Designing a nanobody against a Peptostreptococcaceae HAD hydrolase

The starting design is a 116-residue nanobody (VHH) modelled against a HAD hydrolase (family IA, variant 3) from Peptostreptococcaceae. Every structure and every effect on binding described here comes from computational prediction, not from measurement.

Target sequence: MKLNEFDKQRAEELKGNLNAVVFDMDGLMFNTEWLIKYCWDVTGKEMGYDNFGDNIYNTLGMNYNRRREYFLDKYGEDFDFEGFTDRYREVSADYLAKNGTPVKKGLINILEFLKENKIKMAVATSSSRKYAMSKIYDVGIGGYFDTIICGDMVTKSKPDPQIYNMACDGLGVDYTSCIAFEDSPNGIRSAYAAGINPIMIPDLLADAPEEVEEMIVAKLEDLDEAIKFLKNILEK

Starting design: EVQLVESGGGLVQPGRSLTLSCAASGFSISKLYLGWYRQAPGKQRELVAAIVRKAINYADSVKGRFTISRDNAKNSIYLQMNSLRPEDTALYYCAAENFKEGLDYWGQGTQVTVSS

In silico complex, binder last:
Amino acid sequence: MKLNEFDKQRAEELKGNLNAVVFDMDGLMFNTEWLIKYCWDVTGKEMGYDNFGDNIYNTLGMNYNRRREYFLDKYGEDFDFEGFTDRYREVSADYLAKNGTPVKKGLINILEFLKENKIKMAVATSSSRKYAMSKIYDVGIGGYFDTIICGDMVTKSKPDPQIYNMACDGLGVDYTSCIAFEDSPNGIRSAYAAGINPIMIPDLLADAPEEVEEMIVAKLEDLDEAIKFLKNILEK
Amino acid sequence: EVQLVESGGGLVQPGRSLTLSCAASGFSISKLYLGWYRQAPGKQRELVAAIVRKAINYADSVKGRFTISRDNAKNSIYLQMNSLRPEDTALYYCAAENFKEGLDYWGQGTQVTVSS
């Protein structure tokens, strides 16, 4: 499925039948990976490298030691990984102090749109409750959600359907009347297995495995494009 | 004024049953996420069972033996524990989540000890 395309038959089945939207959090509501990439570009430029932030695509999910090995292998044993790490964390702290938690394009717009159209909203995140509520409260968007299901509130993680089942059950809606917004293949697998309608909003990586591409109703560039899709669904 | 209070813990022999109760005061439980958690000595606290509206989930280690329920009229949450094993020995906590206010409520815990 190409970017900004949707399955016309499955979208038609949603018309007049949409009652709820469930949001993933990291990489969908908040632009945390973008912030890391930005900070690496800034810090890398100071150290004499161009496009250093592109390293994020090969280091997603790595811990400190794995990242250190990766950068030393790529840039040589004399690469100052500790100095790089200290500096990019300073750049990140300065950015956050000035700008706050970066939100994804269209987040506030879609939350207001769904509120105005009386669509119920929930969050389903692999993050802990403490972390998730901290971010949601600091941005001031907690009032939009009737249910927030976090990683430490479930017994099985994505791609298991449990988190999405609990989010929809918490809203008291039929699963077929729900959309899930997700950025990740495992999140899409989770929503699909739960019997809800997954829509992909890519974060850093737009491509998904072939079987995941077959699960999604739409692949949309950002949450403003999602509003356009939702307007089509809510029009009779 | 807001409070969760657990009761019903104690010492029991393996294979026996216990019912834990959790009474809420100062707020209504009817629409909240409600959970039973446990913490054994030297281990991290783990979710045992959760309920939100009609959705119920159990940890694999207790599925088929434990049942979570609530009584909205008594503003109380229950955990029926059957076929108890020594591995179920822990301090059991009830919890309630108020998403819109960003608040969670925890009881003080009740001890369950399963031993010969």

Residues are numbered sequentially along each chain, not by an antibody scheme. All three of the binder's antigen-binding loops (CDRs) meet the target. In CDR1, Y33 lies against target M153 and M166. CDR2 runs along the target helix carrying Q162, M166, D169 and G170. In CDR3, F99 rests on target T147, I148 and M153, while E97 and K100 form salt bridges with target R129 and D146, respectively. Framework residue L47 covers target M153, V154 and T155.

Each variant is made from, and compared with, the best design so far, which at first is the starting design.

1. Problem: What happens when Y33V in CDR1 is combined with F99M in CDR3? Solution: The modelled interface deteriorates sharply, and neither mutation is kept. Y33 hydrogen-bonds to the backbone of target M153 and lies against M153 and M166, while F99 covers target T147, I148 and M153. The variant cannot be placed reliably, so its contacts are unknown. Losing both aromatic rings probably removes useful nonpolar surface, but their effects cannot be separated here.

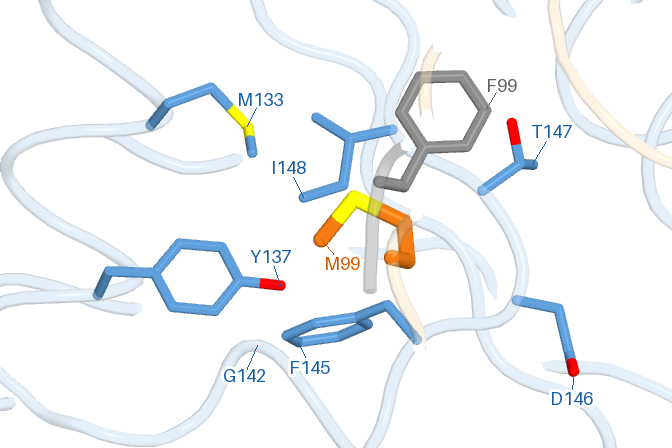
F99M near target Y137, D146, T147 and I148, with the old side chain gray, the new one orange and target residues blue. Here and below, any dashes link polar atoms that lie close in one sampled model; the discussion ignores those that don't recur across predictions.

2. Problem: How does R53K in CDR2 fare together with D104Y in CDR3? Solution: The pair is expected to reduce affinity and is dropped. R53 lies along target D169, G170 and G172 and hydrogen-bonds to the G170 backbone, and D104 touches target R129. No dependable binding geometry emerges for the variant. Lysine keeps arginine's charge but lacks its broad hydrogen-bonding group, and tyrosine removes a negative charge beside a positive one. Either could matter.

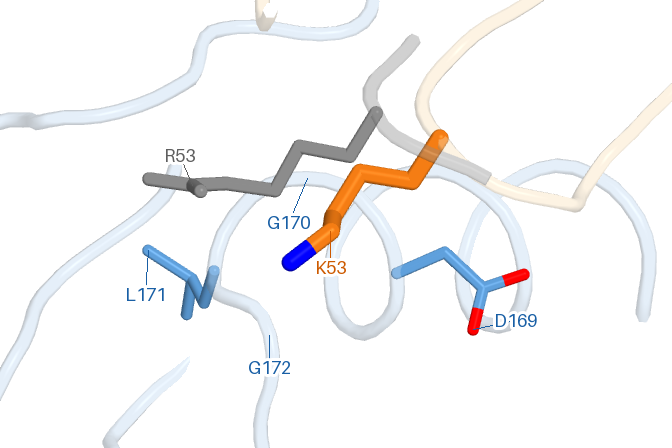
R53K beside target D169, G170, L171 and G172.

3. Problem: What does A50K in CDR2 do? Solution: It is predicted to destabilize the complex severely, so alanine stays. A50 only grazes target M153 and M166, and the lysine variant has no well-defined position on the target. Light contact need not mean spare room: a long, charged side chain probably fits poorly beside these nonpolar methionines.

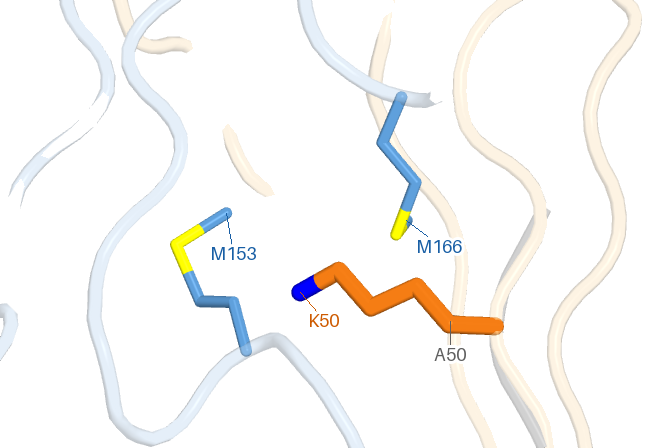
A50K near target M153 and M166, with the variant laid onto the earlier design's pose.

4. Problem: What is the effect of Y33I alone? Solution: A large loss of affinity is expected, and the mutation is discarded. Tyrosine offers both a ring for target M153 and M166 and a hydroxyl for the M153 backbone. Isoleucine is hydrophobic but has neither feature. Its contacts are uncertain, yet this single mutation suggests that hydrophobicity alone is not enough here.

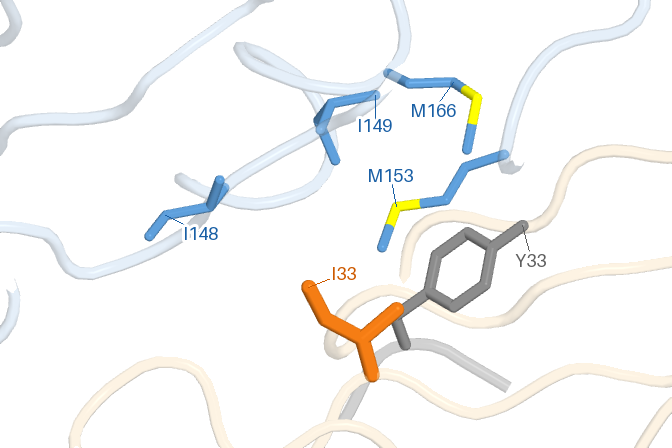
Y33I among target I148, I149, M153 and M166.

5. Problem: What follows from Y58N in CDR2 with F99D in CDR3? Solution: The modelled interface deteriorates, and the starting design stands. Y58 hydrogen-bonds to target T155 through its own backbone, which asparagine could also do in principle. Aspartate replaces the ring on target T147, I148 and M153 with a negative charge near target D146. That looks unfavorable, but with paired mutations and no trustworthy pose, it remains an inference.

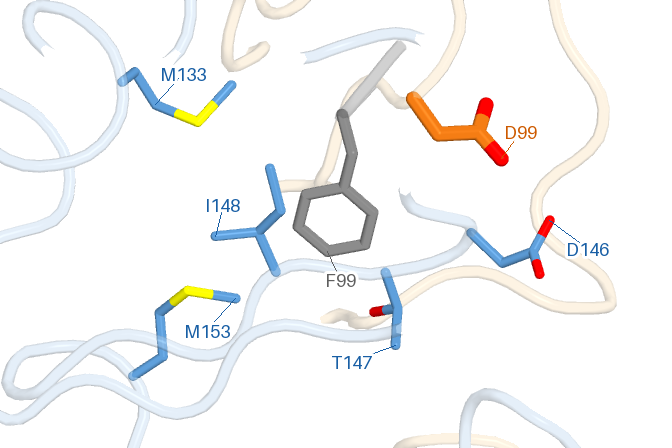
F99D near target D146, T147, I148 and M153.

6. Problem: How does Y33V behave alongside N98Q in CDR3? Solution: This variant is predicted to destabilize the complex and is set aside. N98 has no consistent contact with the target, whereas Y33 engages target M153 and M166. The new contacts cannot be read with confidence. Loss of the tyrosine is the likelier cause, given variant 4, although N98Q is not tested separately.

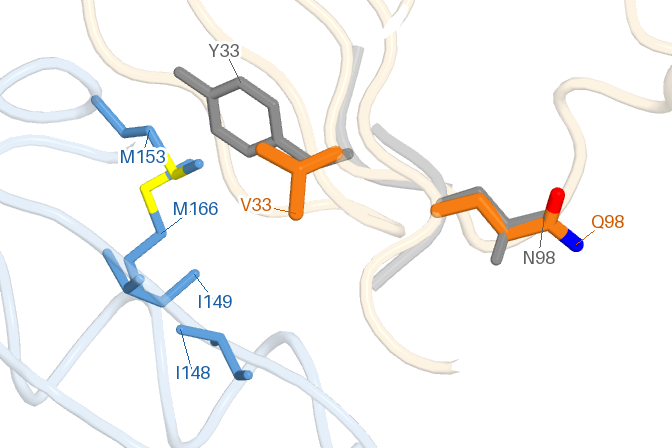
Y33V and N98Q with target I148, I149, M153 and M166.

7. Problem: What does V52I in CDR2 change? Solution: The modelled interface improves, and this variant becomes the best design so far. V52 touches target M166, and I52 keeps that contact while also reaching target G170. Glycine has no side chain and leaves a shallow spot on a helix. The extra carbon of isoleucine plausibly fills it while preserving valine's branched, nonpolar character.

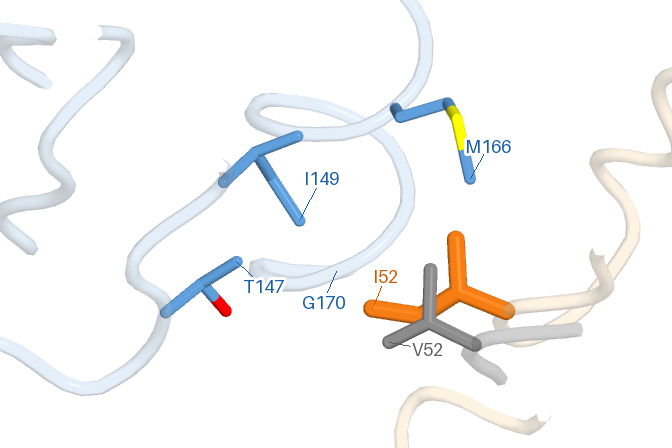
V52I with target T147, I149, M166 and G170.

8. Problem: With I52 in place, what is the effect of A55W in CDR2? Solution: It is expected to reduce affinity greatly and is not kept. A55 sits against target D169 on the helix. The tryptophan variant cannot be positioned with confidence, but so large a ring may crowd the helix and disturb the fit of the surrounding loop.

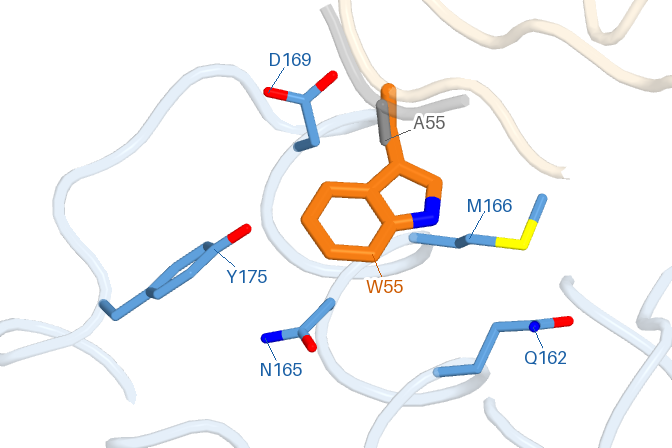
A55W near target Q162, N165, M166, D169 and Y175.

9. Problem: How does Y33P fare? Solution: The modelled interface deteriorates severely, so tyrosine remains. Proline can reproduce neither the hydrogen bond to the target M153 backbone nor the broad contact with M153 and M166. It may also distort CDR1 by restricting the backbone, though the predicted structure is too uncertain to show this.

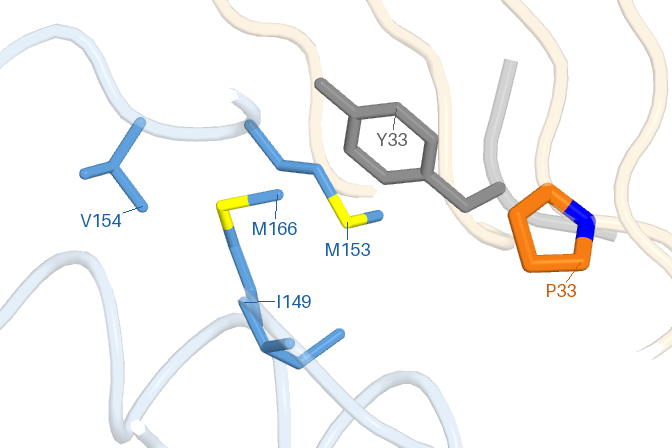
Y33P beside target I149, M153, V154 and M166.

10. Problem: What comes of pairing R53H and Y58R in CDR2? Solution: Together they are predicted to destabilize the complex strongly, and both are dropped. In the best design so far, R53 hydrogen-bonds to the backbones of target D169 and G170, and the Y58 backbone bonds to target T155. The variant's placement is unresolved. Histidine may be too short to replace arginine at the end of the helix, but Y58R could also contribute.

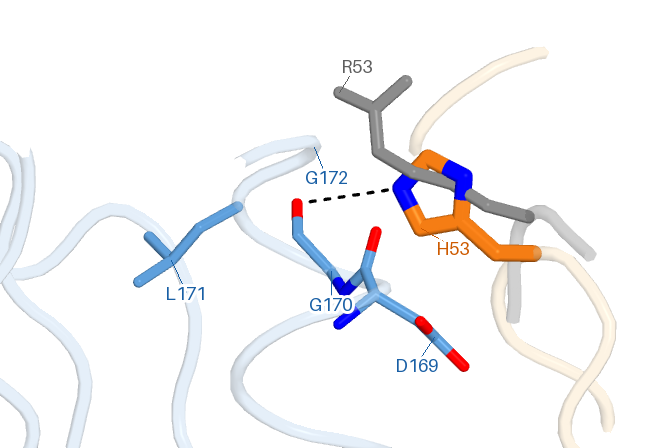
R53H next to target D169, G170, L171 and G172.

11. Problem: What do the neighboring CDR2 mutations N57Q and Y58W do? Solution: Predicted affinity falls steeply, and neither is carried forward. N57 touches and hydrogen-bonds to target Q162, next to the backbone bond from Y58 to target T155. Both replacements are chemically similar to the originals but larger, which might upset the spacing of these bonds. No reliable pose is available to check this.

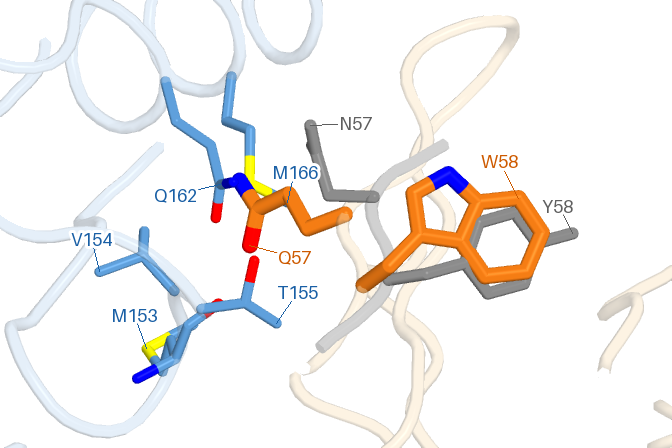
N57Q and Y58W near target V154, T155 and Q162, with the variant superimposed on the earlier design's pose.

12. Problem: What happens with Y33E in CDR1 plus A50W in CDR2? Solution: The modelled interface deteriorates greatly, and the variant is discarded. Both original residues face target M153 and M166, Y33 closely and A50 lightly. Although the new contacts are undetermined, glutamate would bring charge to a nonpolar patch and tryptophan could overfill it. Variants 3 and 4 suggest that either position could account for the loss.

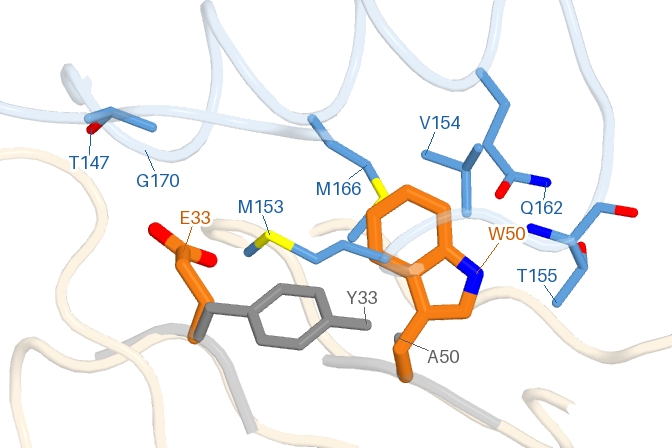
Y33E and A50W near target M153, V154 and M166, with the variant laid onto the earlier design's pose.

13. Problem: What is the effect of N57D alone? Solution: It is predicted to destabilize the complex severely, so asparagine stays. N57 hydrogen-bonds to target Q162, whereas the variant has no clear binding arrangement. Aspartate is nearly the same size, but it is charged and its side chain cannot donate a hydrogen bond. The position therefore appears to favor the neutral amide.

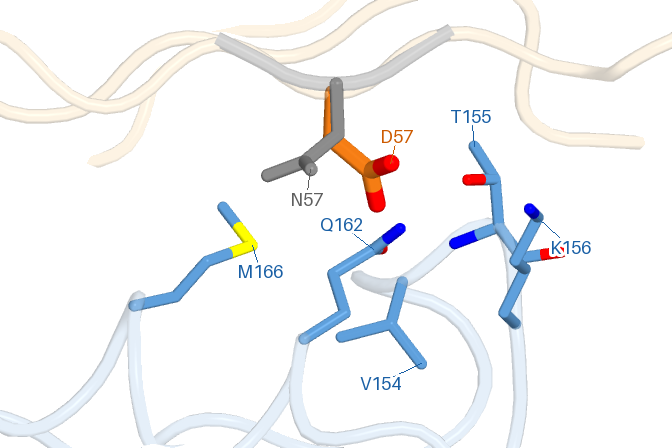
N57D near target T155, K156 and Q162, with the variant overlaid on the earlier design's pose.

14. Problem: How does K100R in CDR3 fare? Solution: Expected affinity is essentially unchanged, and the best design so far keeps K100. Lysine rests against target D146 and forms a salt bridge with it. Arginine preserves the bridge, and its backbone hydrogen-bonds to target Y137, with no evident net benefit. Either positive side chain seems adequate.

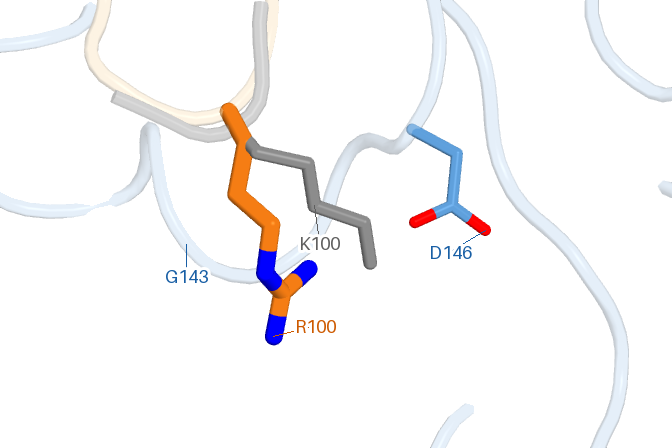
K100R with target G143 and D146.

15. Problem: What does Y33I do now that the binder carries I52? Solution: Once again the modelled interface deteriorates sharply, and the mutation is rejected. Y33 still engages target M153 and M166 in the best design so far, and the variant again cannot be placed reliably. The added contact from I52 apparently does not make up for losing the tyrosine.

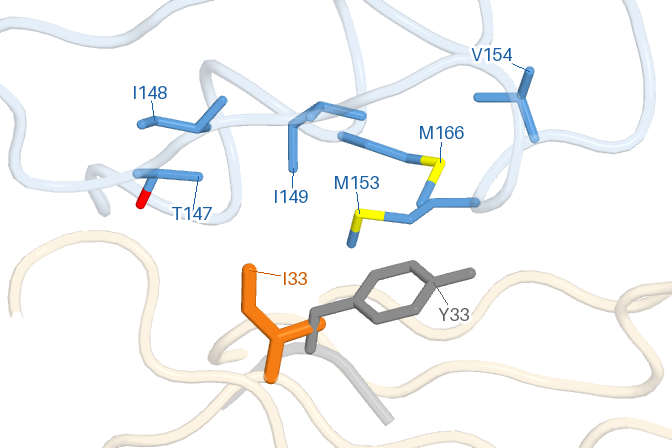
Y33I among target I149, M153, V154 and M166.

16. Problem: What results from the reversal I52V together with F99Y? Solution: The pair is expected to reduce affinity, so I52 and F99 remain. Valine touches target M166 and D169 but no longer G170. Tyrosine keeps the backbone hydrogen bond that F99 makes to target Y137 and the contacts with T147 and I148, but trades M153 for D146. A salt bridge between binder D60 and target K156 also disappears. Undoing V52I may explain the decline, so the effect of F99Y itself is unclear.

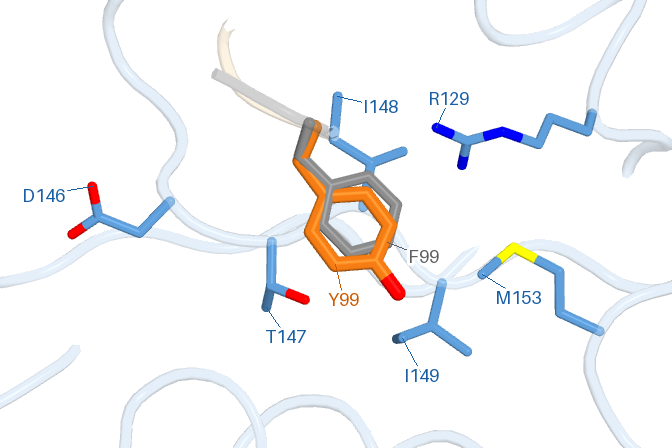
F99Y near target D146, T147, I148 and M153.

17. Problem: What happens when K54S in CDR2 is combined with E97F in CDR3? Solution: The pair is expected to enhance affinity greatly, and both mutations are kept. Position 54 has no persistent target contact as lysine or serine. E97 touches target R129 and M153 and forms a salt bridge with R129. F97 gives up the bridge but still lies against both residues, and binder F99 now reaches R129 too. Aromatic rings pair well with methionine and with arginine's flat, charged group, which may explain the gain. Neither mutation is tested alone, however, so K54S may share the credit.

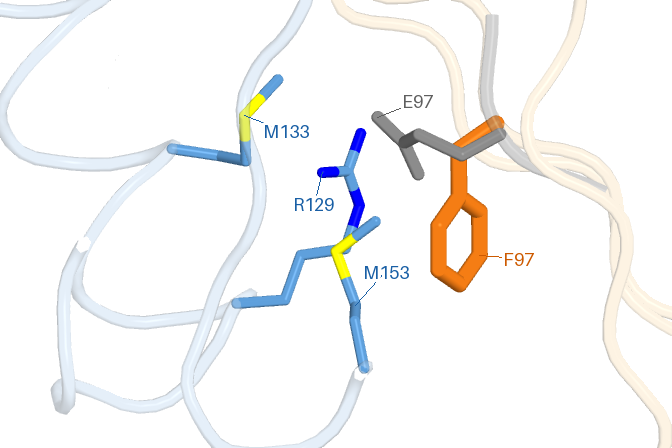
E97F with target R129, M133 and M153.

The best design overall is variant 17, which carries V52I, K54S and E97F. Its modelled interface is far better than that of the starting design and is predicted with confidence.

Final design: EVQLVESGGGLVQPGRSLTLSCAASGFSISKLYLGWYRQAPGKQRELVAAIIRSAINYADSVKGRFTISRDNAKNSIYLQMNSLRPEDTALYYCAAFNFKEGLDYWGQGTQVTVSS

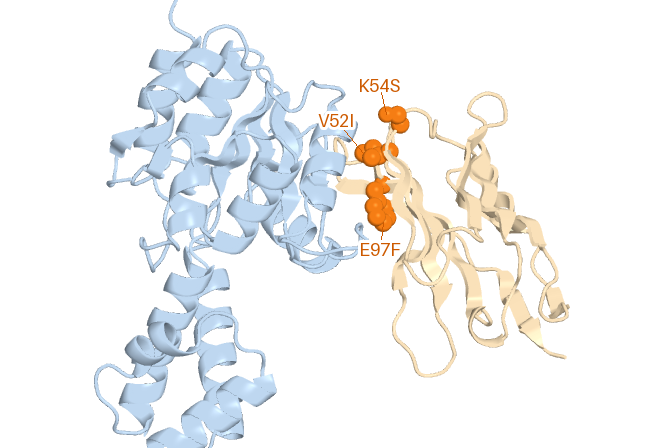
The whole final complex, with the target pale blue, the binder pale orange and the side chains changed by V52I, K54S and E97F as orange spheres.

For this target, the predictions favor a nonpolar, largely aromatic center around target M153 and M166. Binder position 33 prefers tyrosine, with its ring and its hydrogen bond to the target backbone, and every variant that replaces it fares worse. Phenylalanines at 97 and 99 cover target R129 and M153, with F99 extending onto the strand at T147 and I148. The support for F97 comes only in company with S54. Binder L47 adds to this center, though it is never varied.

Along the target helix, the predictions favor a close fit from CDR2: isoleucine at 52 against target G170, small residues at 50 and 55, and asparagine at 57 for target Q162. They also support keeping R53, which bonds to the target D169 and G170 backbones, and Y58, although that evidence comes from paired mutations. In CDR3, lysine or arginine at 100 complements target D146, and D104 forms a salt bridge with target R129 in the final model.

The changes to avoid, as modelled, are replacing Y33, putting lysine at 50 or tryptophan at 55, and turning the amide at 57 into an acid. Variants that lose the ring at 99 also fare poorly, though each carries another mutation.